# Interface mutations in a nanobody against an NAD(P)-binding domain-containing protein

The target is an NAD(P)-binding domain-containing protein from Vertebrata, and the binder is a nanobody; each chain is numbered sequentially.

Target sequence: MKIALLGATGQTGQYLVKQALEQGHTVTAIVRNPEKLTVHHDNLKVVKADIFSANSLKTHFKDQDVVMSCLGFPASFFSVVTGYTMSMAAVIGAMREARVNRVITMTSWYTEPNSGTQSSYLIRFLLLPMIRSVLNNMYEMESFLQETQDINWTVVRPPGLKNLPATAQEFLTHEGYFVPDSSGQPARSAVGRGDVARFMLSLLNNNAWVKQGVAITTK

Starting nanobody sequence: QVQLQESGGGLVQAGGSLRLSCTYSGQTSGIAAMGWFRQAPGKERETVATITFKIGSTQYADAVKGRFTISRDNAKDTVYLEMNSLKPEDTAVYYCASVSLDYGGRYEINWGQGTQVTVSS

Predicted complex (target, then binder):
């Protein structure tokens, strides 16, 4: 398949590029700084674009089968985060003009404001307050996608991330904002970035999560 | 990844003192906060004390206020828990944890293996 990828220079994006190329896909990596992506492959095209401009993105979306985004934006204590909503608005606008109708993006466990109440004290009272600005904008982006009926979107929600390669571990999935165990408590609350990339690529052959969010972890 | 190694646990009589150390190593530049947690047999793990790295703000559980102090030594890449006026109720496995954030808005939580503190009467 032909993949237009945003966030290719990020830690998850680098796993996604590598795995996509190994699977025989063609990748157009849309990046701010092409020099940061040192992978060379006959099926890899690296282009510079403004991720907040539909006009900048649309020429790179032409003839693509799917758009994938693993963009991330830093938490801010003193101001709102807007990068998730602004970039996705540009992506959707560019997709409509290029007539690409499949997008796979990633947010996080706990994006819905009340979804963290079953988590540990460390999560509820230290982590979530520290990253609230990111979670709020991720949730706003998900809300925007919920209203988007002409695009086959999927939102992948991972827990805390470790910089580890893909494994053969079975995925656990849930339609909510974390993956519960049998008692309703959060299941394994960490996943490797390589496995997030593996799951996102698996969605190319699977329509199970079209127009849905899916929380993931590994068994 | 961040690796955490606790030390300083042991057996101590009530009223005594103990100092726990948690040395952090690996990809430590993203650490935003660390804390001490404890779990007694048959009980849920609970927060003891936390410290943020940017501001140095500390928080304590009510049960340990005035008796325990969390601190950080940047030169030694170590967070301490100084425990004074120890009580039998303080008997637990004590765990160190870190919260790392990156510029992509992602987080990583790491736990130490724990160190046993036993307070005898």
């Amino acid at each position: 398949m032909k993949i237009a990828l945003l966030g290719a220079t990020g830690q998850t994006g680098q796993y996604l590029v590598k795995q996509a190329l190994e699977q025989g896909h063609t990748v157009t990596a849309i990046v701010r700084n092409p020099e940061k992506l040192t992978v060379h492959h006959d099926n890899l095209k690296v282009v510079k674009a403004d991720i907040f401009s539909a006009n900048s993105l649309k020429t790179h979306f032409k003839d693509q089968d799917v758009v994938m985004s693993c963009l991330g934006f830093p938490a801010s204590f003193f101001s709102v985060v807007t990068g998730y909503t602004m970039s996705m608005a540009a992506v959707i606008g560019a997709m409509r003009e290029a007539r690409v109708n499949r997008v796979i993006t990633m947010t996080s466990w706990y994006t819905e404001p009340n979804s963290g109440t079953q988590s540990s004290y460390l999560i509820r009272f230290l982590l979530l307050p520290m990253i609230r600005s990111v979670l709020n904008n991720m949730y706003e982006m998900e809300s925007f996608l919920q209203e988007t009926q002409d695009i086959n979107w999927t939102v992948v929600r991972p827990p805390g991330l470790k910089n580890l390669p893909a494994t053969a571990q079975e995925f656990l999935t849930h339609e909510g904002y974390f993956v519960p165990d049998s008692s309703g408590q959060p299941a394994r609350s960490a996943v490797g970035r390589g496995d997030v990339a593996r799951f996102m690529l698996s969605l190319l052959n699977n329509n199970a999560w079209v127009k849905q969010g899916v929380a993931i972890t590994t068994k | 990844q961040v690796q955490l190694q606790e030390s300083g646990g042991g057996l101590v009589q009530a009223g005594g003192s103990l100092r726990l150390s948690c040395t952090y190593s690996g990809q430590t530049s993203g650490i935003a906060a660390m804390g001490w947690f404890r779990q007694a047999p048959g009980k849920e793990r609970e927060t003891v004390a936390t410290i943020t790295f940017k501001i140095g703000s500390t928080q304590y559980a009510d049960a340990v206020k005035g008796r325990f102090t969390i601190s950080r030594d940047n030169a030694k890449d170590t967070v301490y828990l100084e425990m004074n006026s120890l009580k039998p109720e303080d008997t637990a496995v004590y765990y160190c944890a870190s919260v790392s954030l990156d510029y992509g808005g992602r987080y990583e939580i790491n736990w130490g293996q724990g160190t046993q503190v036993t307070v005898s009467s």

All structures here, and every reported gain, loss or lack of change, are computational estimates, not measurements.

## The CDR3 segment around Tyr107

The first variant carried one mutation, tyrosine 107 to leucine, in the nanobody's CDR3. Tyr107 packed against the target's Leu127, Ile131, Pro159 and Gly160. Its side chain hydrogen-bonded to the backbone of Gly160, and its own backbone paired with that of Leu161. Predicted affinity fell sharply, so the starting design remained the incumbent, the best design so far. The model could not place the new side chain reliably. Leucine is greasy but has neither a ring nor a polar group, so loss of the side-chain hydrogen bond probably contributed.

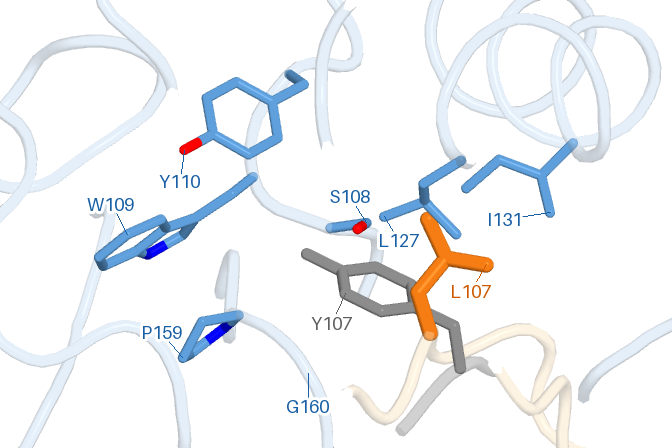
Tyrosine 107 to leucine, with the old side chain in gray, the new one in orange and target residues in blue, including Leu127, Ile131, Pro159 and Gly160. Here and below, any dashes link polar atoms that lie close in one sampled model; a bond that most other predictions lack is treated as absent in the text.

The next variant combined four CDR3 mutations: tyrosine 103 to phenylalanine, glycine 104 to aspartate, tyrosine 107 to asparagine and glutamate 108 to aspartate. Tyr103 made only slight contact with the target's Gly72, Phe73 and Pro74. Gly104 hydrogen-bonded through its backbone to the backbone of Phe73 and to Tyr84, Tyr107 held the contacts already described, and Glu108 lay against Lys162. The set was expected to hurt badly, and the incumbent stood. None of the four replacements had a dependable modelled position. Asparagine is smaller than tyrosine and has no ring, a plausible handicap at 107, but the mutations cannot be judged separately.

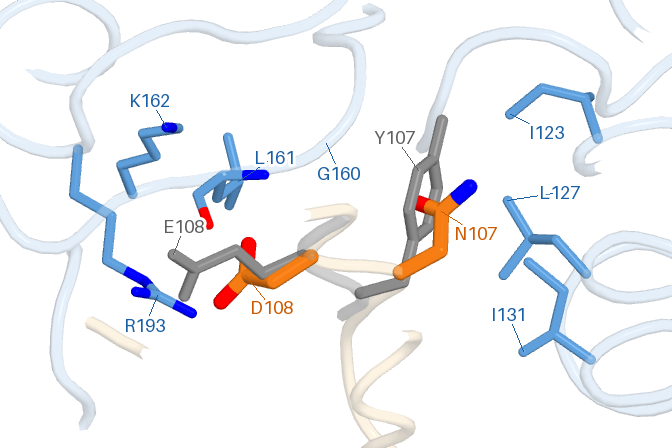
Tyrosine 107 to asparagine and glutamate 108 to aspartate, near target residues Leu127, Ile131, Gly160, Leu161 and Lys162.

## The CDR3 turn at positions 103 and 104

Tyrosine 103 to methionine was then tested alone. In the incumbent, this CDR3 residue only grazed Gly72, Phe73 and Pro74 of the target. Predicted affinity rose, and the variant became the new incumbent. Met103 settled against Pro74, giving the position a firmer contact. A flexible, nonpolar side chain probably suits that nonpolar neighbor.

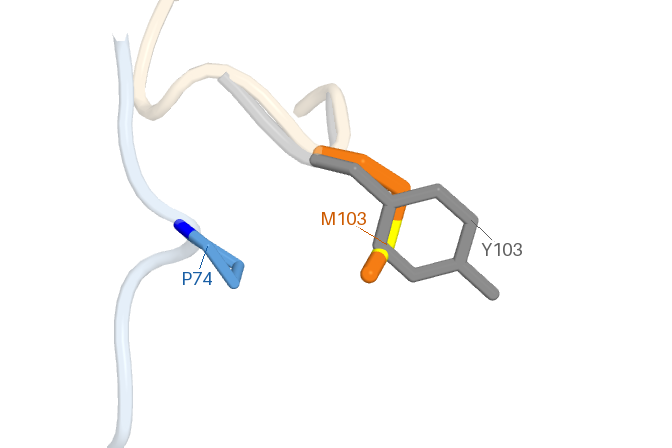
Tyrosine 103 to methionine, beside the target's Pro74.

Glycine 104 to alanine came next. Gly104 contributed backbone hydrogen bonds to the target's Phe73 and Tyr84, with no side chain of its own. Predicted affinity was essentially unchanged, and the incumbent kept its glycine. Ala104 preserved both hydrogen bonds and added contact with Gly72. The added methyl group is small, which may be why it was tolerated.

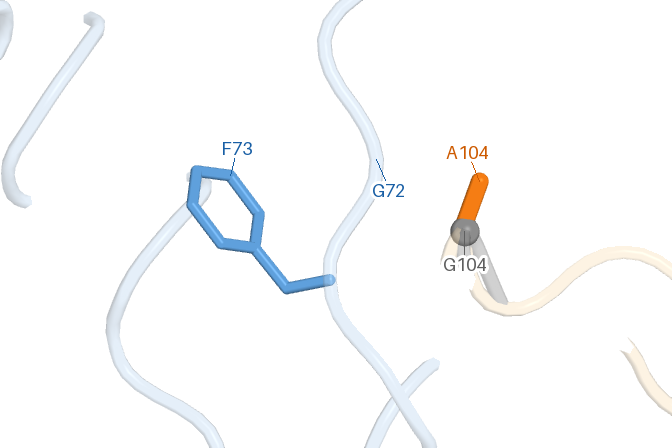
Glycine 104 to alanine, with the target's Gly72 and Phe73.

## The CDR3 core

Another CDR3 variant joined valine 99 to isoleucine, leucine 101 to glutamine, glycine 105 to leucine and tyrosine 107 to tryptophan. Val99 packed against the target's Leu122, and Leu101 against Met130 and Ile131. Gly105 shared a backbone hydrogen bond with Phe73, while Tyr107 bridged the Leu127 and Gly160 regions. Predicted affinity dropped by a large margin, leaving the incumbent in place. The model offered no reliable position for any of the new residues. Polar glutamine is a poor match for the greasy surface at Met130 and Ile131, but the loss cannot be assigned to it or to any other single mutation.

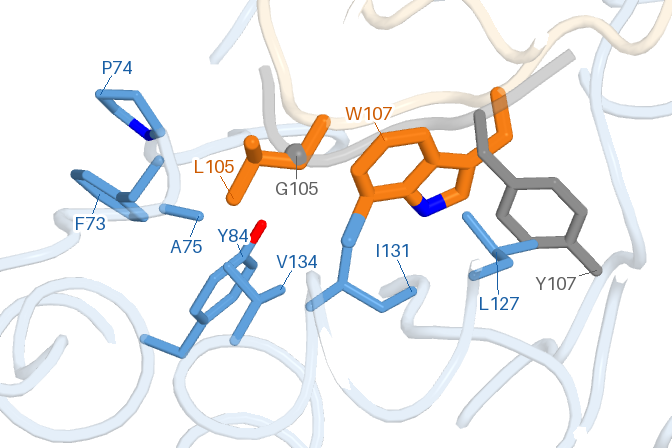
Tyrosine 107 to tryptophan and glycine 105 to leucine, near target residues Phe73, Tyr84, Leu127 and Ile131.

Leucine 101 to tyrosine examined that position by itself. Leu101 sat in CDR3 against the target's Met130 and Ile131. The mutation was expected to hurt severely, and the incumbent retained leucine. Tyr101 had no trustworthy placement. Tyrosine is bulkier than leucine and carries a polar hydroxyl, either of which could fit poorly against these nonpolar residues.

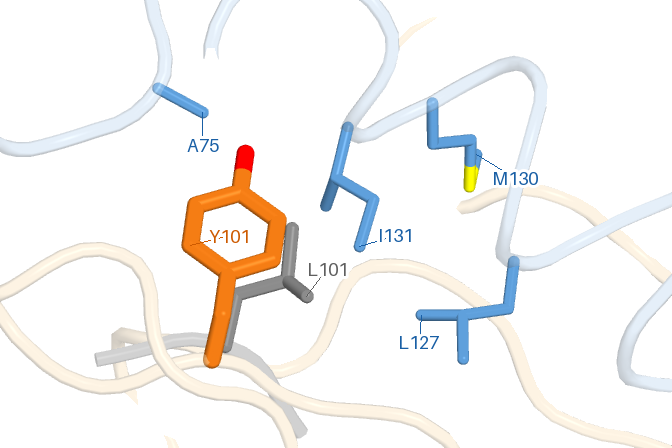
Leucine 101 to tyrosine, with the target's Leu127, Met130 and Ile131.

## CDR3 charges and the CDR1 contact

Four CDR3 mutations were combined next: alanine 97 to isoleucine, valine 99 to threonine, arginine 106 to lysine and glutamate 108 to arginine. Ala97 made faint contact with the target's Leu122, which Val99 packed against. Arg106 lay on Met106 and Leu161, and its side chain hydrogen-bonded to the backbone of Thr107. Glu108 contacted Lys162 and formed a salt bridge with it. Predicted affinity collapsed, and the incumbent was retained. No replacement was placed with confidence. Arginine at 108 would set positive charge near positive Lys162, a likely source of repulsion, though its share of the loss is unknown.

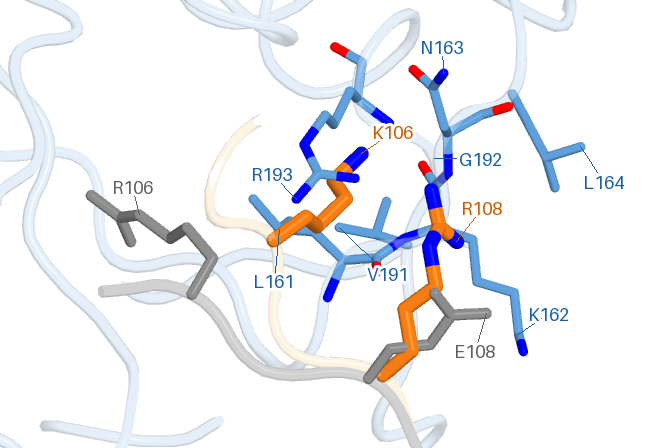
Arginine 106 to lysine and glutamate 108 to arginine, near the target's Leu161, Lys162 and Arg193.

A further variant paired a CDR1 mutation, alanine 33 to lysine, with three in CDR3: glycine 104 to serine, arginine 106 to asparagine and tyrosine 107 to proline. Ala33 packed on the target's Leu126 and Met130. Gly104 held its backbone bonds to Phe73 and Tyr84, Arg106 contacted Met106, Thr107 and Leu161, and Tyr107 kept its broad contacts. A steep fall in predicted affinity followed, with no change of incumbent. The modelled positions of all four new residues were unreliable. Charged lysine seems ill-suited to the greasy Leu126 and Met130 surface, but the combined test does not isolate its effect.

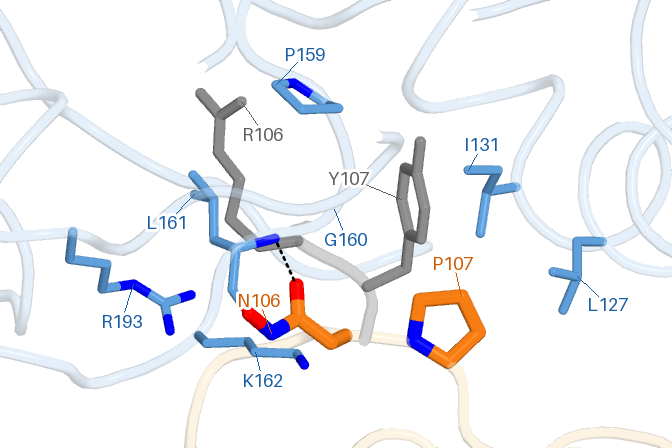
Tyrosine 107 to proline and arginine 106 to asparagine, near the target's Leu127, Ile131, Gly160 and Leu161.

## Positions 104 to 106 of CDR3

Glycine 105 to proline altered a CDR3 residue whose backbone hydrogen-bonded to the backbone of the target's Phe73. Predicted affinity fell heavily, so glycine stayed in the incumbent. The model did not settle on a credible position for Pro105. Proline restricts the backbone, which may have disturbed this pairing.

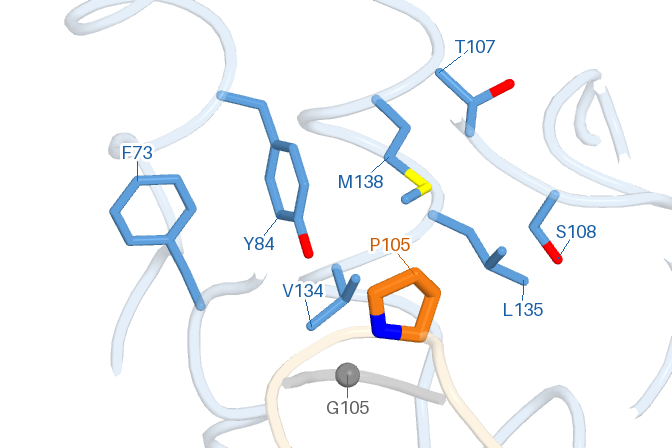
Glycine 105 to proline, near the target's Phe73, Tyr84 and Thr107.

Arginine 106 to histidine was also tried alone. Arg106 packed against the target's Met106 and Leu161 and used its side chain to hydrogen-bond to the backbone of Thr107. The prediction was close to neutral, and the incumbent was not replaced. His106 kept both packing contacts but lost the Thr107 bond, and the backbone bond between the nanobody's Gly104 and Phe73 also disappeared. The retained packing may have offset these losses.

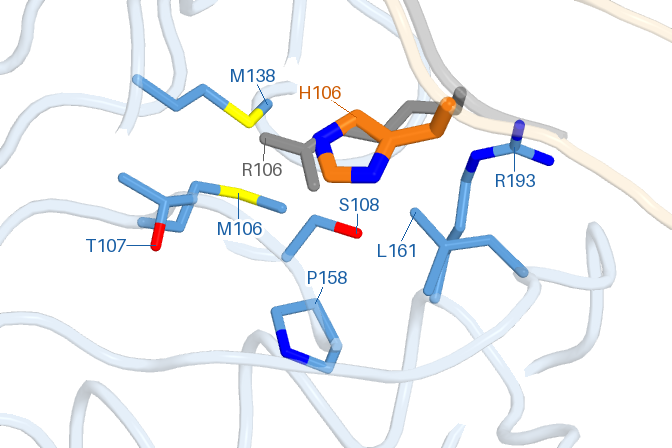
Arginine 106 to histidine, near the target's Met106, Thr107 and Leu161.

In the variant with glycine 104 to tryptophan, the mutated residue had served the incumbent through backbone hydrogen bonds to the target's Phe73 and Tyr84. The change was expected to be strongly harmful, and the incumbent was unchanged. Trp104 packed on Gly72, but both backbone bonds were gone, as was the contact between the nanobody's Met103 and Pro74. Tryptophan's bulk was probably too much for this close-fitting turn.

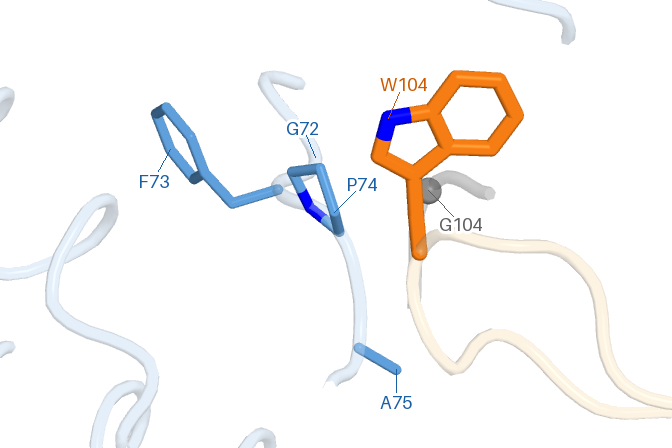
Glycine 104 to tryptophan, with the target's Gly72, Phe73 and Pro74.

## Position 99 and the CDR2 loop

Valine 99 to isoleucine now appeared without companions. Val99, in CDR3, packed on the target's Leu122. Predicted affinity rose, and this variant became the incumbent. Ile99 reached Leu122, Leu126 and Leu127. Its slightly larger nonpolar side chain likely covered more of the leucine-rich surface.

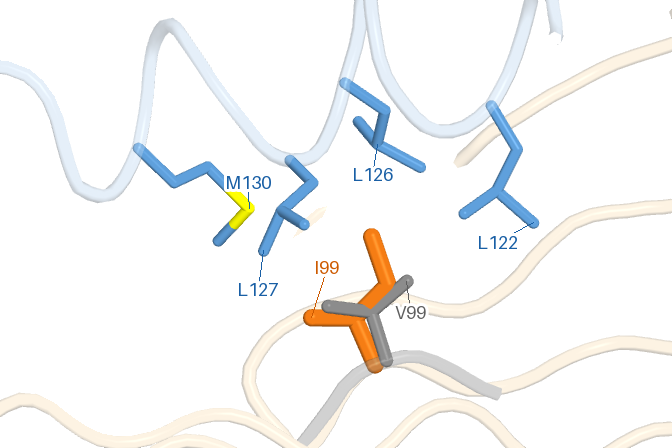
Valine 99 to isoleucine, with the target's Leu122, Leu126 and Leu127.

The following variant joined two CDR2 mutations, threonine 52 to isoleucine and lysine 54 to leucine, to two in CDR3, alanine 97 to methionine and glycine 104 to alanine. Thr52 and Lys54 had no steady contact with the target, Ala97 only brushed Leu122, and Gly104 made its two backbone bonds. Together the mutations were expected to help, and all four entered the new incumbent. Ile52 packed on Leu126, Leu54 on Phe77 and Phe78, and Met97 on Leu122, while Ile99 gave up its own Leu122 contact. Ala104 kept both backbone bonds and touched Gly72. Added nonpolar contact is a reasonable explanation for the gain, but its division among the four is unknown.

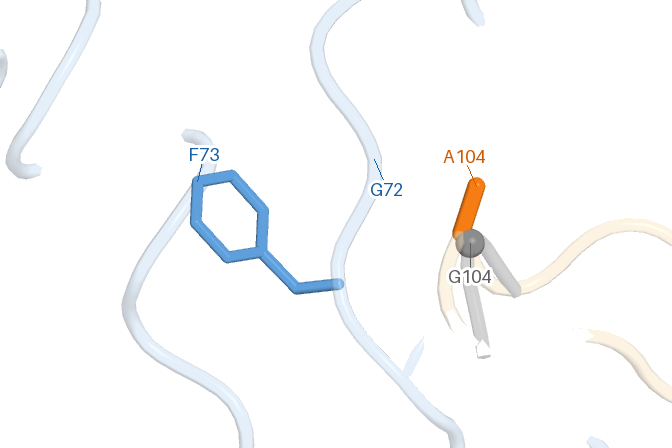
Glycine 104 to alanine, shown with the target's Gly72 and Phe73.

## CDR2 together with the end of CDR3

Isoleucine 52 to tryptophan and glutamine 59 to isoleucine in CDR2 were combined with tyrosine 107 to methionine and glutamate 108 to glutamine in CDR3. Ile52 packed on the target's Leu126, and Gln59 lightly touched Tyr121. Tyr107 spanned Leu127, Ile131 and the Pro159 to Leu161 stretch, while Glu108 paired with Lys162. Predicted affinity plunged, and the incumbent held. None of the new side chains could be located with confidence. Glutamine lacks the charge to form a salt bridge with Lys162, one possible cost among several.

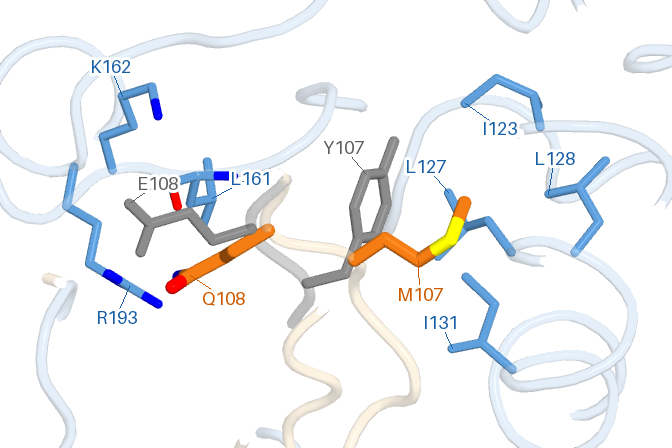
Tyrosine 107 to methionine and glutamate 108 to glutamine, near the target's Leu127, Ile131, Leu161 and Lys162.

## Position 106 and its neighbors

Arginine 106 to leucine was a single CDR3 mutation. The arginine still packed on the target's Met106 and Leu161 and hydrogen-bonded to the backbone of Thr107. Predicted affinity fell greatly, and the incumbent kept arginine. Leu106 touched only Leu161. It has no polar group to replace the lost hydrogen bond, and the Met106 contact was missing too, so both may have mattered.

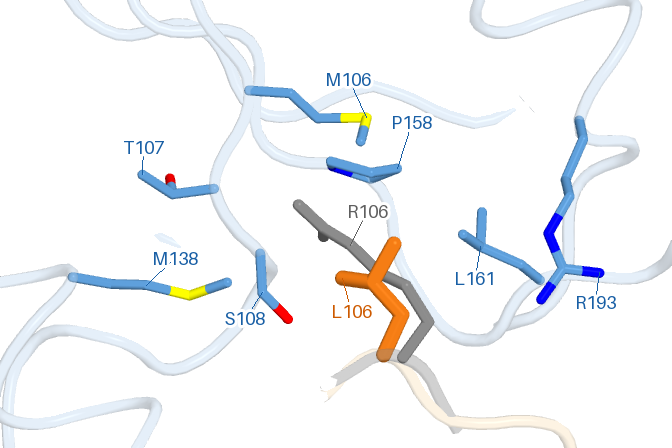
Arginine 106 to leucine, with the target's Met106, Thr107 and Leu161.

Arginine 106 to aspartate tested an acidic side chain against the same three target residues, Met106, Thr107 and Leu161. It was expected to hurt plainly, though less than leucine had, and arginine remained in the incumbent. Asp106 packed on Leu161 and gained a salt bridge with the target's Arg193. That opposite-charge pairing apparently did not repay the lost contacts with Met106 and Thr107.

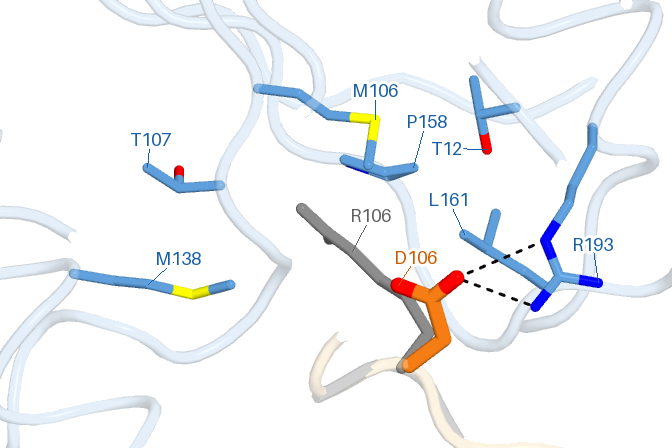
Arginine 106 to aspartate, near the target's Met106, Thr107, Leu161 and Arg193.

Another variant combined alanine 32 to histidine in CDR1 with methionine 103 to tyrosine, alanine 104 to histidine and arginine 106 to leucine in CDR3. Ala32 scarcely met the target's Met130, Met103 packed on Pro74, Ala104 combined contact at Gly72 with its two backbone bonds, and Arg106 kept its usual contacts. Predicted affinity again fell far, and the incumbent survived. His32 packed on Met130, but Tyr103 returned to slight contact with Gly72, Phe73 and Pro74. His104 touched Gly10 and Gly72 and hydrogen-bonded to the Gly72 backbone, yet its backbone bond to Phe73 was lost. Leu106 packed on both Met106 and Leu161 without the Thr107 hydrogen bond. That missing bond may have contributed, but the joint test leaves each share open.

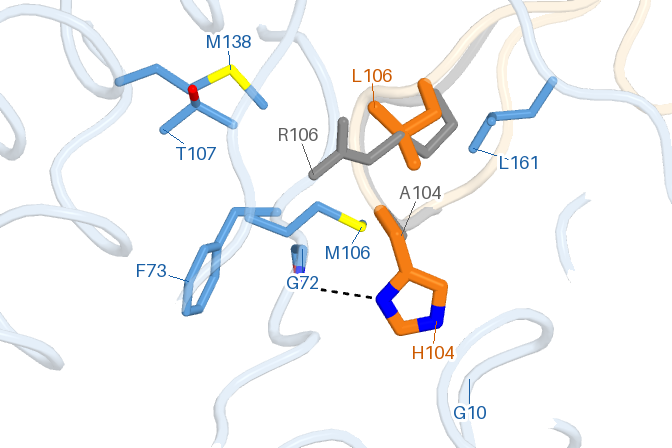
Alanine 104 to histidine and arginine 106 to leucine, near the target's Gly10, Gly72, Phe73, Met106 and Leu161.

## The complete interface

The best design overall was the last incumbent, carrying isoleucine 52, leucine 54, methionine 97, isoleucine 99, methionine 103 and alanine 104. Its predicted affinity was far above that of the starting design.

Final nanobody sequence: QVQLQESGGGLVQAGGSLRLSCTYSGQTSGIAAMGWFRQAPGKERETVATIIFLIGSTQYADAVKGRFTISRDNAKDTVYLEMNSLKPEDTAVYYCMSISLDMAGRYEINWGQGTQVTVSS

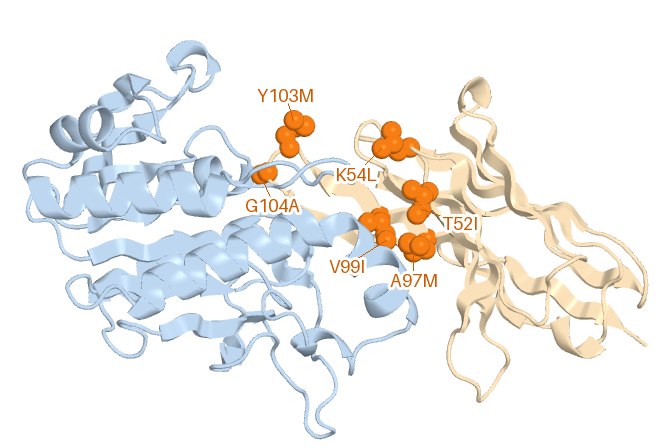
The whole final complex, with the target in pale blue, the nanobody in pale orange and the side chains that differ from the start as orange spheres.

## What this target wants from a binder

The predictions favored a nonpolar nanobody surface over the target's Leu122, Leu126, Leu127, Met130 and Ile131. Isoleucine at 99 had support from a single mutation, and leucine at 101 was clearly preferred to tyrosine. Isoleucine 52, leucine 54 and methionine 97 gained support only as part of a group, with Leu54 reaching Phe77 and Phe78.

At the CDR3 turn, methionine 103 suited Pro74. Position 104 favored glycine or alanine, which were nearly equivalent when compared alone; tryptophan was strongly disfavored. Glycine was favored at 105, where proline fared very poorly.

Tyrosine 107 appeared central: leucine failed alone, and asparagine, tryptophan, proline and methionine failed in groups. At 106, arginine or histidine was favored over leucine and aspartate. Glutamate 108 matched the positive charge of Lys162, but its replacements were never tested alone, so its importance remains less certain.

The predictions therefore advise against bulk at 104, a stiffened backbone at 105, and polar or oversized replacements for Leu101. They also suggest that a new contact or salt bridge is a poor trade for the established contacts of CDR3.